Predicted effects of sequential replacements in a helical minibinder against alpha-soluble NSF attachment protein

The target is alpha-soluble NSF attachment protein from Chrysomelidae (leaf beetles), in a sequence that may represent a single domain: MSHIETKAHQLMQEAEKKLSSGGFFRNLFTKSSERIEESIEYYMRAANLFKMSKNWSQAGHAFEDAADQCLRNNNEAEAAINYVEAAVCFKKCDVVKAIDLYTKAIELYQERDLVHSGVYRTSVRVEPMDAGRRLVCFI
The starting minibinder, 66 residues long, was: SERIEFREERAEAARARFRRAAKKKKSGGPHDSDEEREVRQELIELLLALLEELQEEVREAAEERQ

Structure prediction before any mutation:
Amino acid sequence: MSHIETKAHQLMQEAEKKLSSGGFFRNLFTKSSERIEESIEYYMRAANLFKMSKNWSQAGHAFEDAADQCLRNNNEAEAAINYVEAAVCFKKCDVVKAIDLYTKAIELYQERDLVHSGVYRTSVRVEPMDAGRRLVCFI
Amino acid sequence: SERIEFREERAEAARARFRRAAKKKKSGGPHDSDEEREVRQELIELLLALLEELQEEVREAAEERQ
């Protein structure tokens, strides 16, 4: 294992320690969102080091982990960016996984459009169907 | 294929533009700018086209093994 990959694995472990529940007393002094943001930074740094080593699978997983933490922090734009970065990496080793991650990113971008356009999923599906199931069939 | 590579290059450029727009948004208000919305829509279209090409390649590869 190269020195670069060893450092990347250490960064993955640091990110996981930041997210550990065993740090309850530390949570009194640090907001959970701050710990999540720190883990995202460590995951992204690890991902870039894995890319430099051409370890595409582990780079993809590190970017995916970063994206998952972005979602926990309600940062959908950053999550989508990281899911695409993961998909680019997985294209080199697991095309099916890449397709899945591209799909996740697209769904996040599309959901933001629906919210900003003022279209609510419930109002689109529910208000036309207050006469019930028959309106759903026509939509 | 050359179409996939072309789409990947355009998608990479769109992602860079979107990342810069999203970064500026953190200092602004809660609403997307007109520019941010336009870049996001372009990125969605590019990613959907790329995804369709990738799915087609996977399907074709599976059929060739039969």
All structures and binding outcomes described here were computed, and none was measured.

The first design carried Lys25Arg/Leu54Thr, and its predicted affinity was essentially unchanged, so the starting design remained the incumbent. Leu54, in the binder's second helix, had contacted target Lys91, Ile99 and Tyr102; Thr54 kept only Ile99. Residue 25, in the first helix, had at most grazed target Arg112, and as arginine it placed a like charge near it. The smaller Thr54 evidently left enough contact elsewhere, although the pair was not separated.

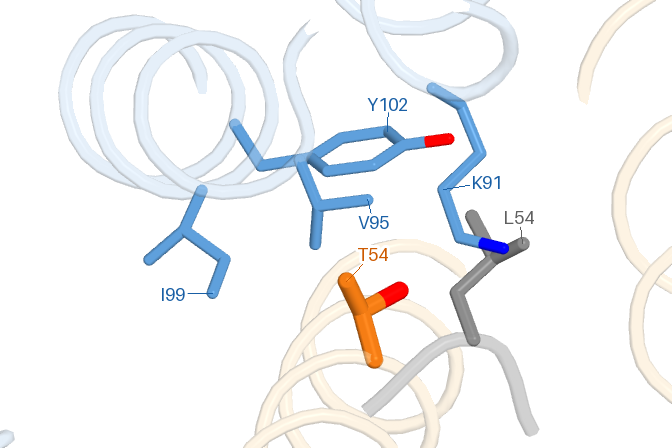
Close-up of Leu54Thr, with the old side chain in gray, the new one in orange and target residues Lys91, Val95, Ile99 and Tyr102 in blue. These views use one predicted model apiece and draw its polar contacts as dashes; the text counts only contacts that most of the models share.

The next design replaced a loop residue, Ser33Leu, and ranked about level with the incumbent, which was retained. Ser33 had no steady partner on the target, whereas Leu33 lay against target His116. Elsewhere, binder Leu51 lost its contact with target Ile106. The new contact at the edge may simply have been offset by that loss.

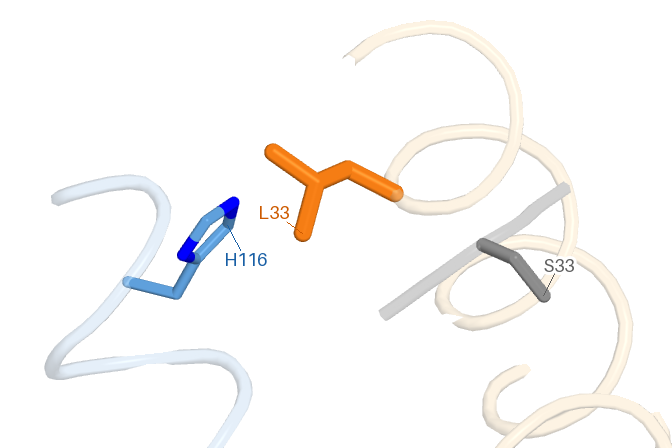
Close-up of Ser33Leu beside target His116.

Ile44Val, in the second helix, was predicted to be harmless but brought no gain, and the incumbent stayed in place. Both side chains contacted target Tyr109 and Gln110, as might be expected of two branched, nonpolar residues differing by one carbon. Binder Glu8 lost its salt bridge with target Lys91 in this model, yet the ranking held, so that bridge did not appear decisive by itself.

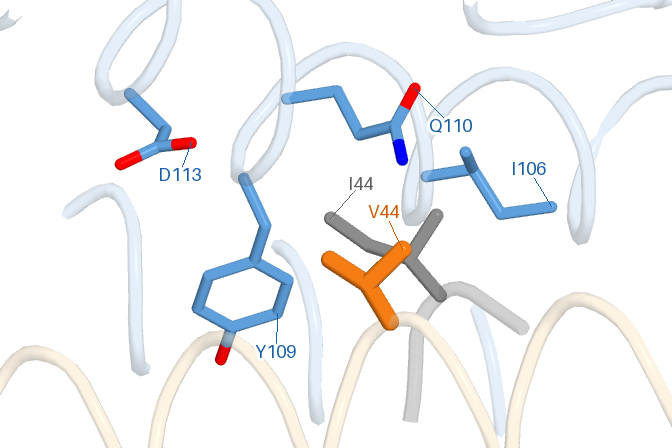
Close-up of Ile44Val near target Ile106, Tyr109, Gln110 and Asp113.

Arg40Tyr gave a poorer predicted binder, and the incumbent was kept. Arg40, in the second helix, had contacted target Tyr109 and Arg112 and formed a salt bridge with target Asp113. The model of the tyrosine variant was too uncertain for its contacts to be read. A plausible reason for the fall is that tyrosine cannot supply the positive charge that paired with Asp113.

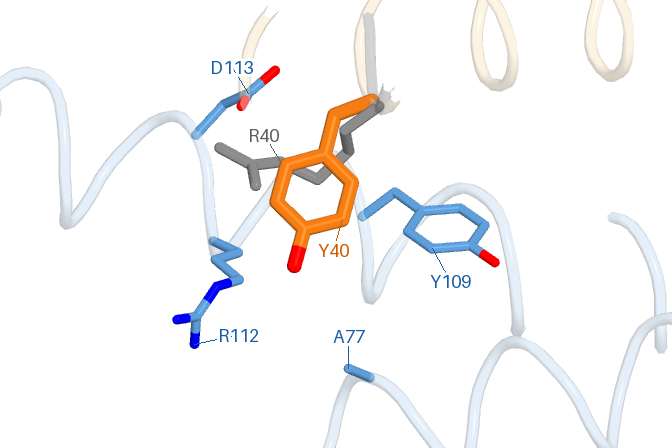
Close-up of Arg40Tyr, laid onto the earlier design's pose, with target Ala77, Tyr109, Arg112 and Asp113.

With Leu51Met, predicted affinity fell, and the incumbent was again unchanged. Leu51 had contacted target Ile99 and Ile106 from the second helix. Methionine is also nonpolar and similar in size, so chemistry alone offers no obvious reason, and the variant's placement was not reliable enough to show which contacts survived.

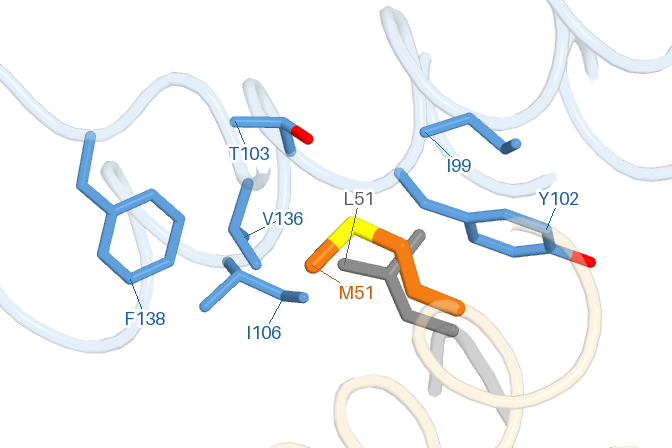
Close-up of Leu51Met near target Ile99, Tyr102, Thr103, Ile106, Val136 and Phe138.

Glu8Ile/Glu12Gly, both in the first helix, ranked worse than the incumbent and was set aside. Glu8 had contacted target Lys91 and formed a salt bridge with it; Glu12 had no steady target contact. Isoleucine removed the negative charge facing Lys91, while glycine generally weakens helices. Either could have contributed, but the two were not tested apart and the variant's pose was uncertain.

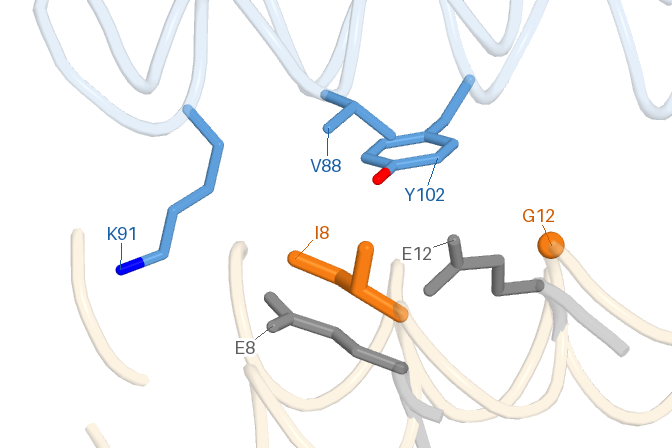
Close-up of Glu8Ile/Glu12Gly near target Val88, Lys91 and Tyr102.

Lys26Arg/Leu50Ile was a better predicted binder, and both replacements were carried forward in the new incumbent. Residue 26, in the first helix, had no steady target contact before or after. Residue 50, in the second helix, contacted target Tyr102 as leucine and continued to do so as isoleucine. The contacts therefore do not explain the gain, nor can it be assigned to one member of the pair.

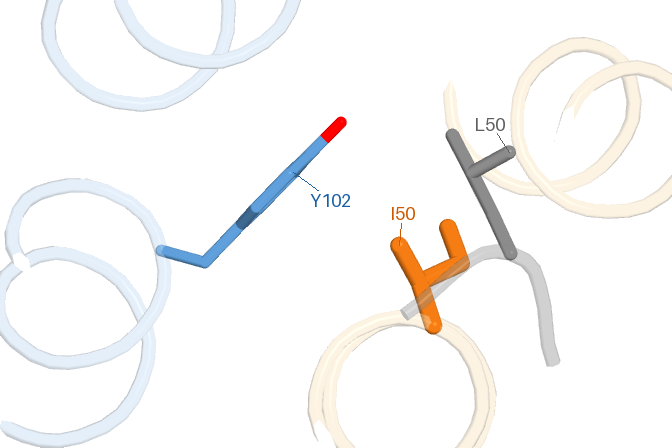
Close-up of Leu50Ile near target Tyr102.

Leu43Phe/Leu48Asp, both in the second helix, ranked far worse, and the incumbent stood. Leu43 had contacted target Tyr109, and Leu48 had contacted target Ile106. No trustworthy pose was available for the variant. Placing a charged aspartate where leucine had met a nonpolar isoleucine is a likely cause, but the larger phenylalanine came with it and may have shared in the loss.

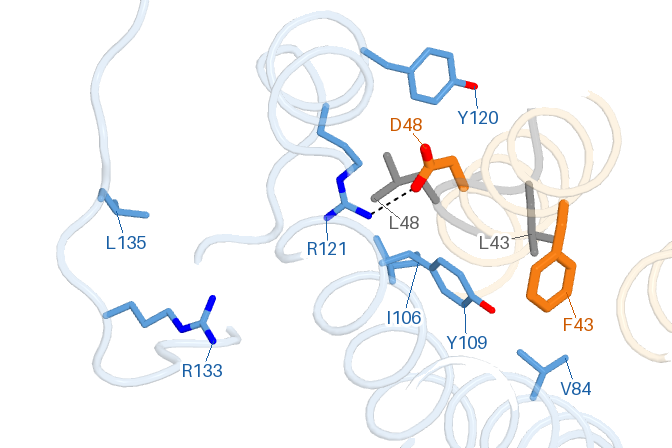
Close-up of Leu43Phe/Leu48Asp near target Val84, Ile106, Tyr109, Tyr120, Arg121, Arg133 and Leu135.

Glu8Tyr/Val58Trp was predicted to be harmful, so the incumbent was retained. Glu8 had a salt bridge with target Lys91 and a hydrogen bond to target Tyr102; Tyr8 kept contact with Lys91 through a hydrogen bond but lost the charge pairing. Val58, near the end of the second helix, had only grazed target Val95 and Ile99, whereas Trp58 lay against Val95, Val96 and Arg133. The whole pose moved, perhaps because of tryptophan's bulk, and the effects of the two replacements cannot be divided.

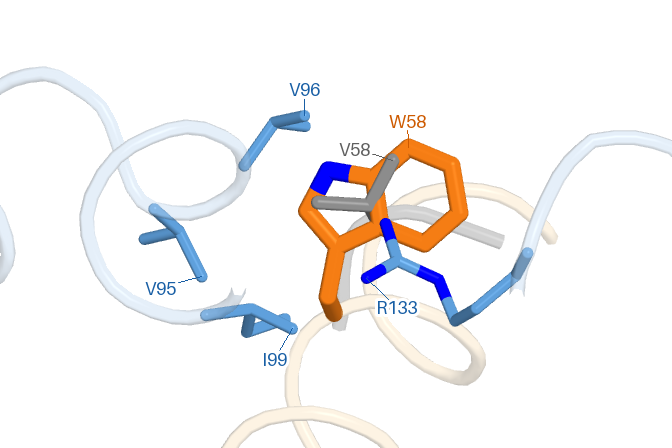
Close-up of Val58Trp near target Val95, Val96, Ile99 and Arg133.

Leu54Tyr caused a large fall in predicted affinity, and the incumbent was left as it was. Leu54 had contacted target Lys91, Ile99 and Tyr102, but the contacts of Tyr54 could not be determined with confidence. The larger aromatic side chain may have been too big for this site, an inference compatible with the neutral result for the smaller Thr54 in the earlier pair.

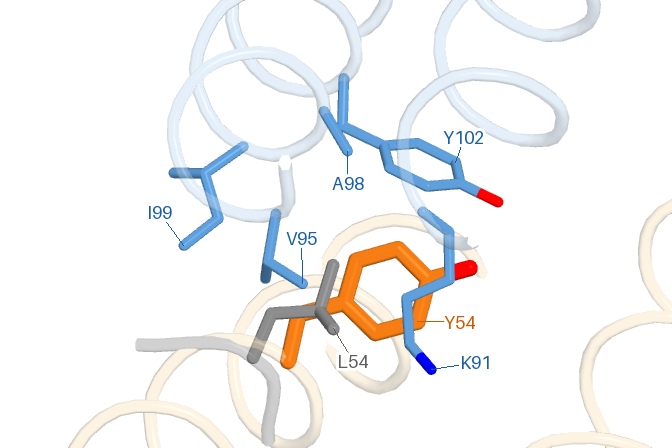
Close-up of Leu54Tyr near target Lys91, Val95, Ala98, Ile99 and Tyr102.

Glu52Asp made almost no difference to the predicted ranking, and the incumbent was not replaced. This second-helix residue had no steady target contact in either form, and the negative charge was preserved. The modelled pose did shift, for reasons the contacts do not reveal.

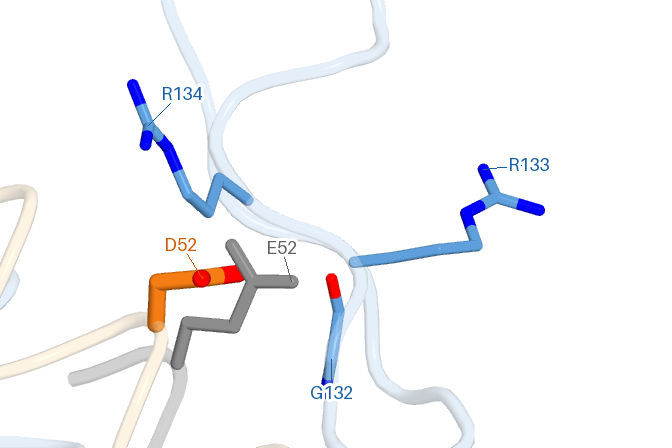
Close-up of Glu52Asp, with target Gly132, Arg133 and Arg134 drawn.

Leu43Val/Gln55Lys ranked on a par with the incumbent, which continued unchanged. Both positions are in the second helix. Residue 43 contacted target Tyr109 as either leucine or valine, and residue 55 contacted target Ile99 as either glutamine or lysine. The retained contacts fit the neutral result.

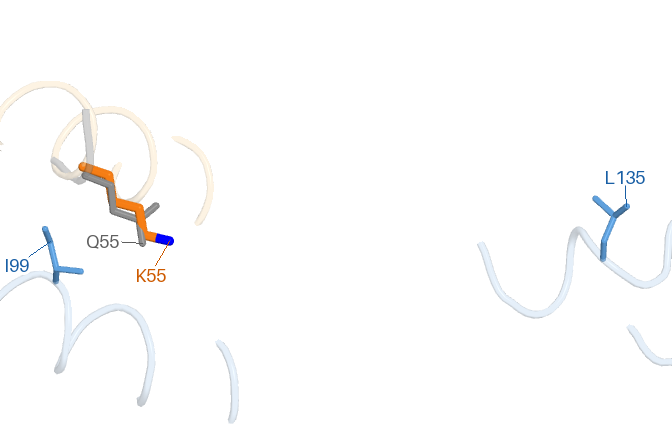
Close-up of Gln55Lys near target Ile99 and Leu135.

Phe18Tyr ranked far better, and Tyr18 was carried forward in a new incumbent. In the preceding incumbent, Phe18 had contacted target Tyr109 from the first helix; Tyr18 contacted both Ala77 and Tyr109. Binder Asp32 also gained a contact with target His116. Tyrosine preserves the aromatic ring while adding a polar hydroxyl, which may suit this site, though the added contacts alone do not account for so large a gain.

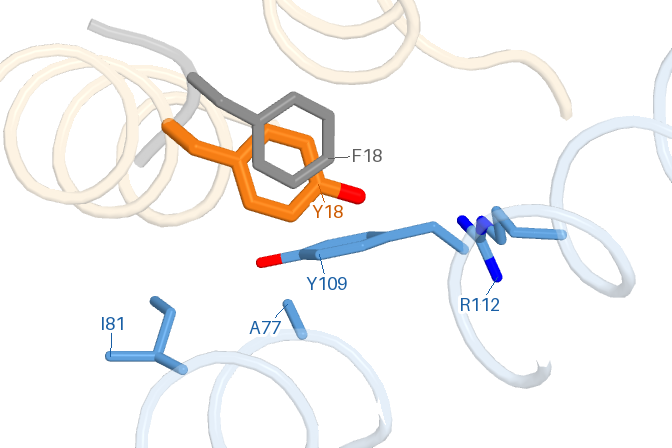
Close-up of Phe18Tyr near target Ala77, Ile81, Tyr109 and Arg112.

Glu45Gly left predicted affinity about where it was, and the incumbent was kept. Residue 45, in the second helix, had no steady target contact as glutamate or as glycine. Binder Arg37 gained a contact with target His116. The absence of direct contact at position 45 is consistent with its tolerance of the change.

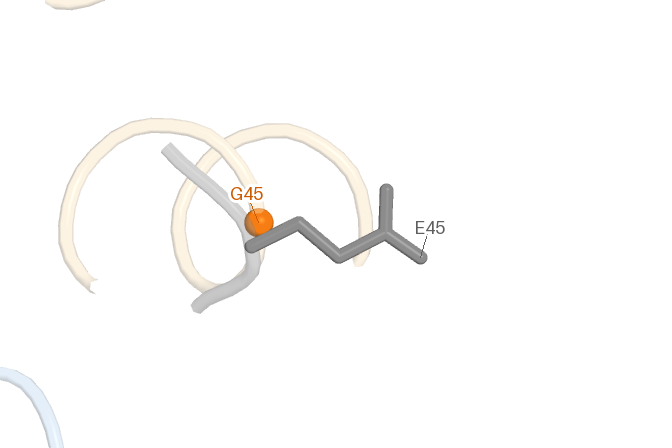
Close-up of Glu45Gly, where no target residue is close enough to be drawn.

Leu47Asn produced a better predicted binder, and Asn47 was carried forward alongside the earlier accepted replacements. Leu47, in the second helix, had contacted target Val84, Tyr102, Ile106 and Tyr109; Asn47 kept only Tyr102 and Ile106. Meanwhile, binder Tyr18 gained a contact with target Ile81. A smaller, polar side chain may be acceptable beside the target's tyrosines, but the contacts do not show why it was preferred.

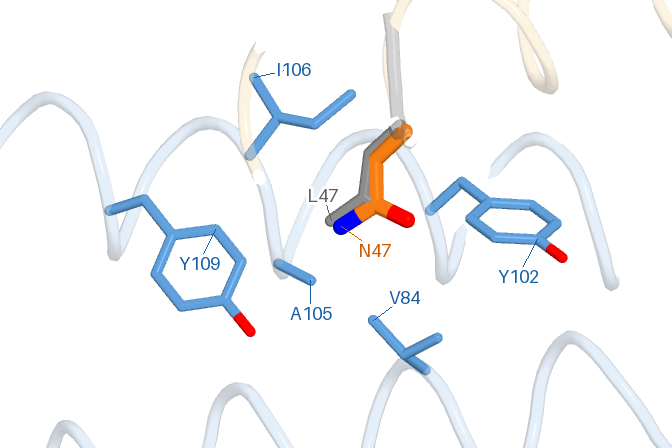
Close-up of Leu47Asn near target Val84, Tyr102, Ala105, Ile106 and Tyr109.

Leu43Val, now tested alone, ranked far worse than the incumbent, which was retained. Val43 still contacted target Tyr109. Binder Glu36 gained a salt bridge with target Arg112, while Glu8 lost its contact with target Val88. Valine is smaller than leucine and may have filled the site less well in this background, but the listed contacts do not explain the size of the fall.

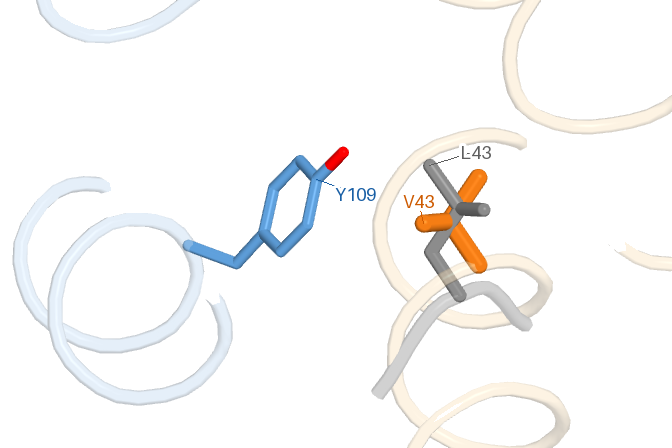
Close-up of Leu43Val near target Tyr109.

Leu43Val/Gln55Lys, tested again on the changed background, was also a much poorer predicted binder, and the incumbent held. Val43 and Lys55 kept their respective contacts with target Tyr109 and Ile99, while binder Leu54 lost one with Val95. The same pair had been neutral before Tyr18 and Asn47 were present, so its effect depended on context. Lys55 did not rescue Val43.

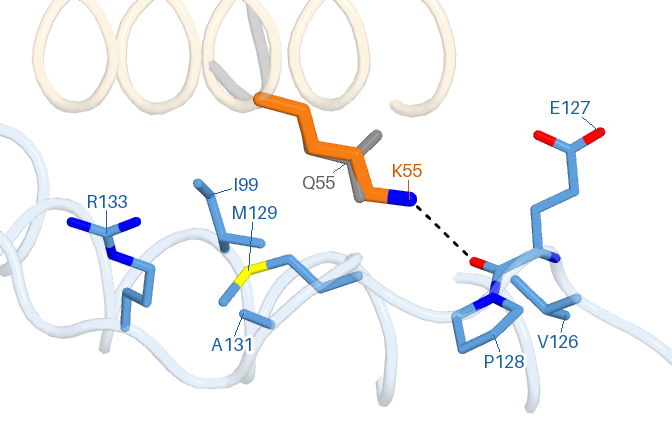
Close-up of Gln55Lys near target Ile99, Val126, Glu127, Pro128, Met129, Ala131 and Arg133.

The best design overall was thus the one carrying Phe18Tyr/Lys26Arg/Leu47Asn/Leu50Ile, predicted to be a far better binder than the starting design: SERIEFREERAEAARARYRRAAKKKRSGGPHDSDEEREVRQELIELNLAILEELQEEVREAAEERQ

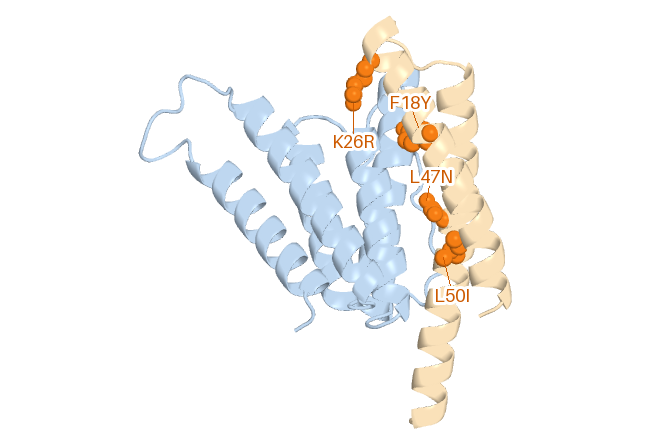
The whole final complex, with the target in pale blue, the binder in pale orange and the side chains that differ from the start shown as orange spheres.

Taken together, the predictions favor a binder that lays two helices against this target, with a mainly nonpolar second helix and charged or polar residues at selected points. Leucine is favored at binder positions 43, 51 and 54, facing target Tyr109, Ile99, Tyr102 and Ile106. Position 54 tolerated threonine in a pair but not tyrosine, while position 43 tolerated valine only in the earlier background. Leucine also remains the safer choice at 48, where aspartate was tried only alongside Phe43. Isoleucine or valine serves at 44.

Tyrosine is favored at position 18, near target Ala77, Ile81 and Tyr109, and asparagine at 47, near Tyr102 and Ile106. Arginine is favored at 40, where its positive charge can meet target Asp113. Glutamate at 8 is a reasonable choice near Lys91, although both of its replacements were tested in pairs. Ile50 and Arg26 are supported only together. Positions 45 and 52, which lack steady target contact, appear more permissive. The main things to avoid are loss of charge at 40, added bulk at 54 and, more tentatively, a buried negative charge at 48 or tryptophan at 58.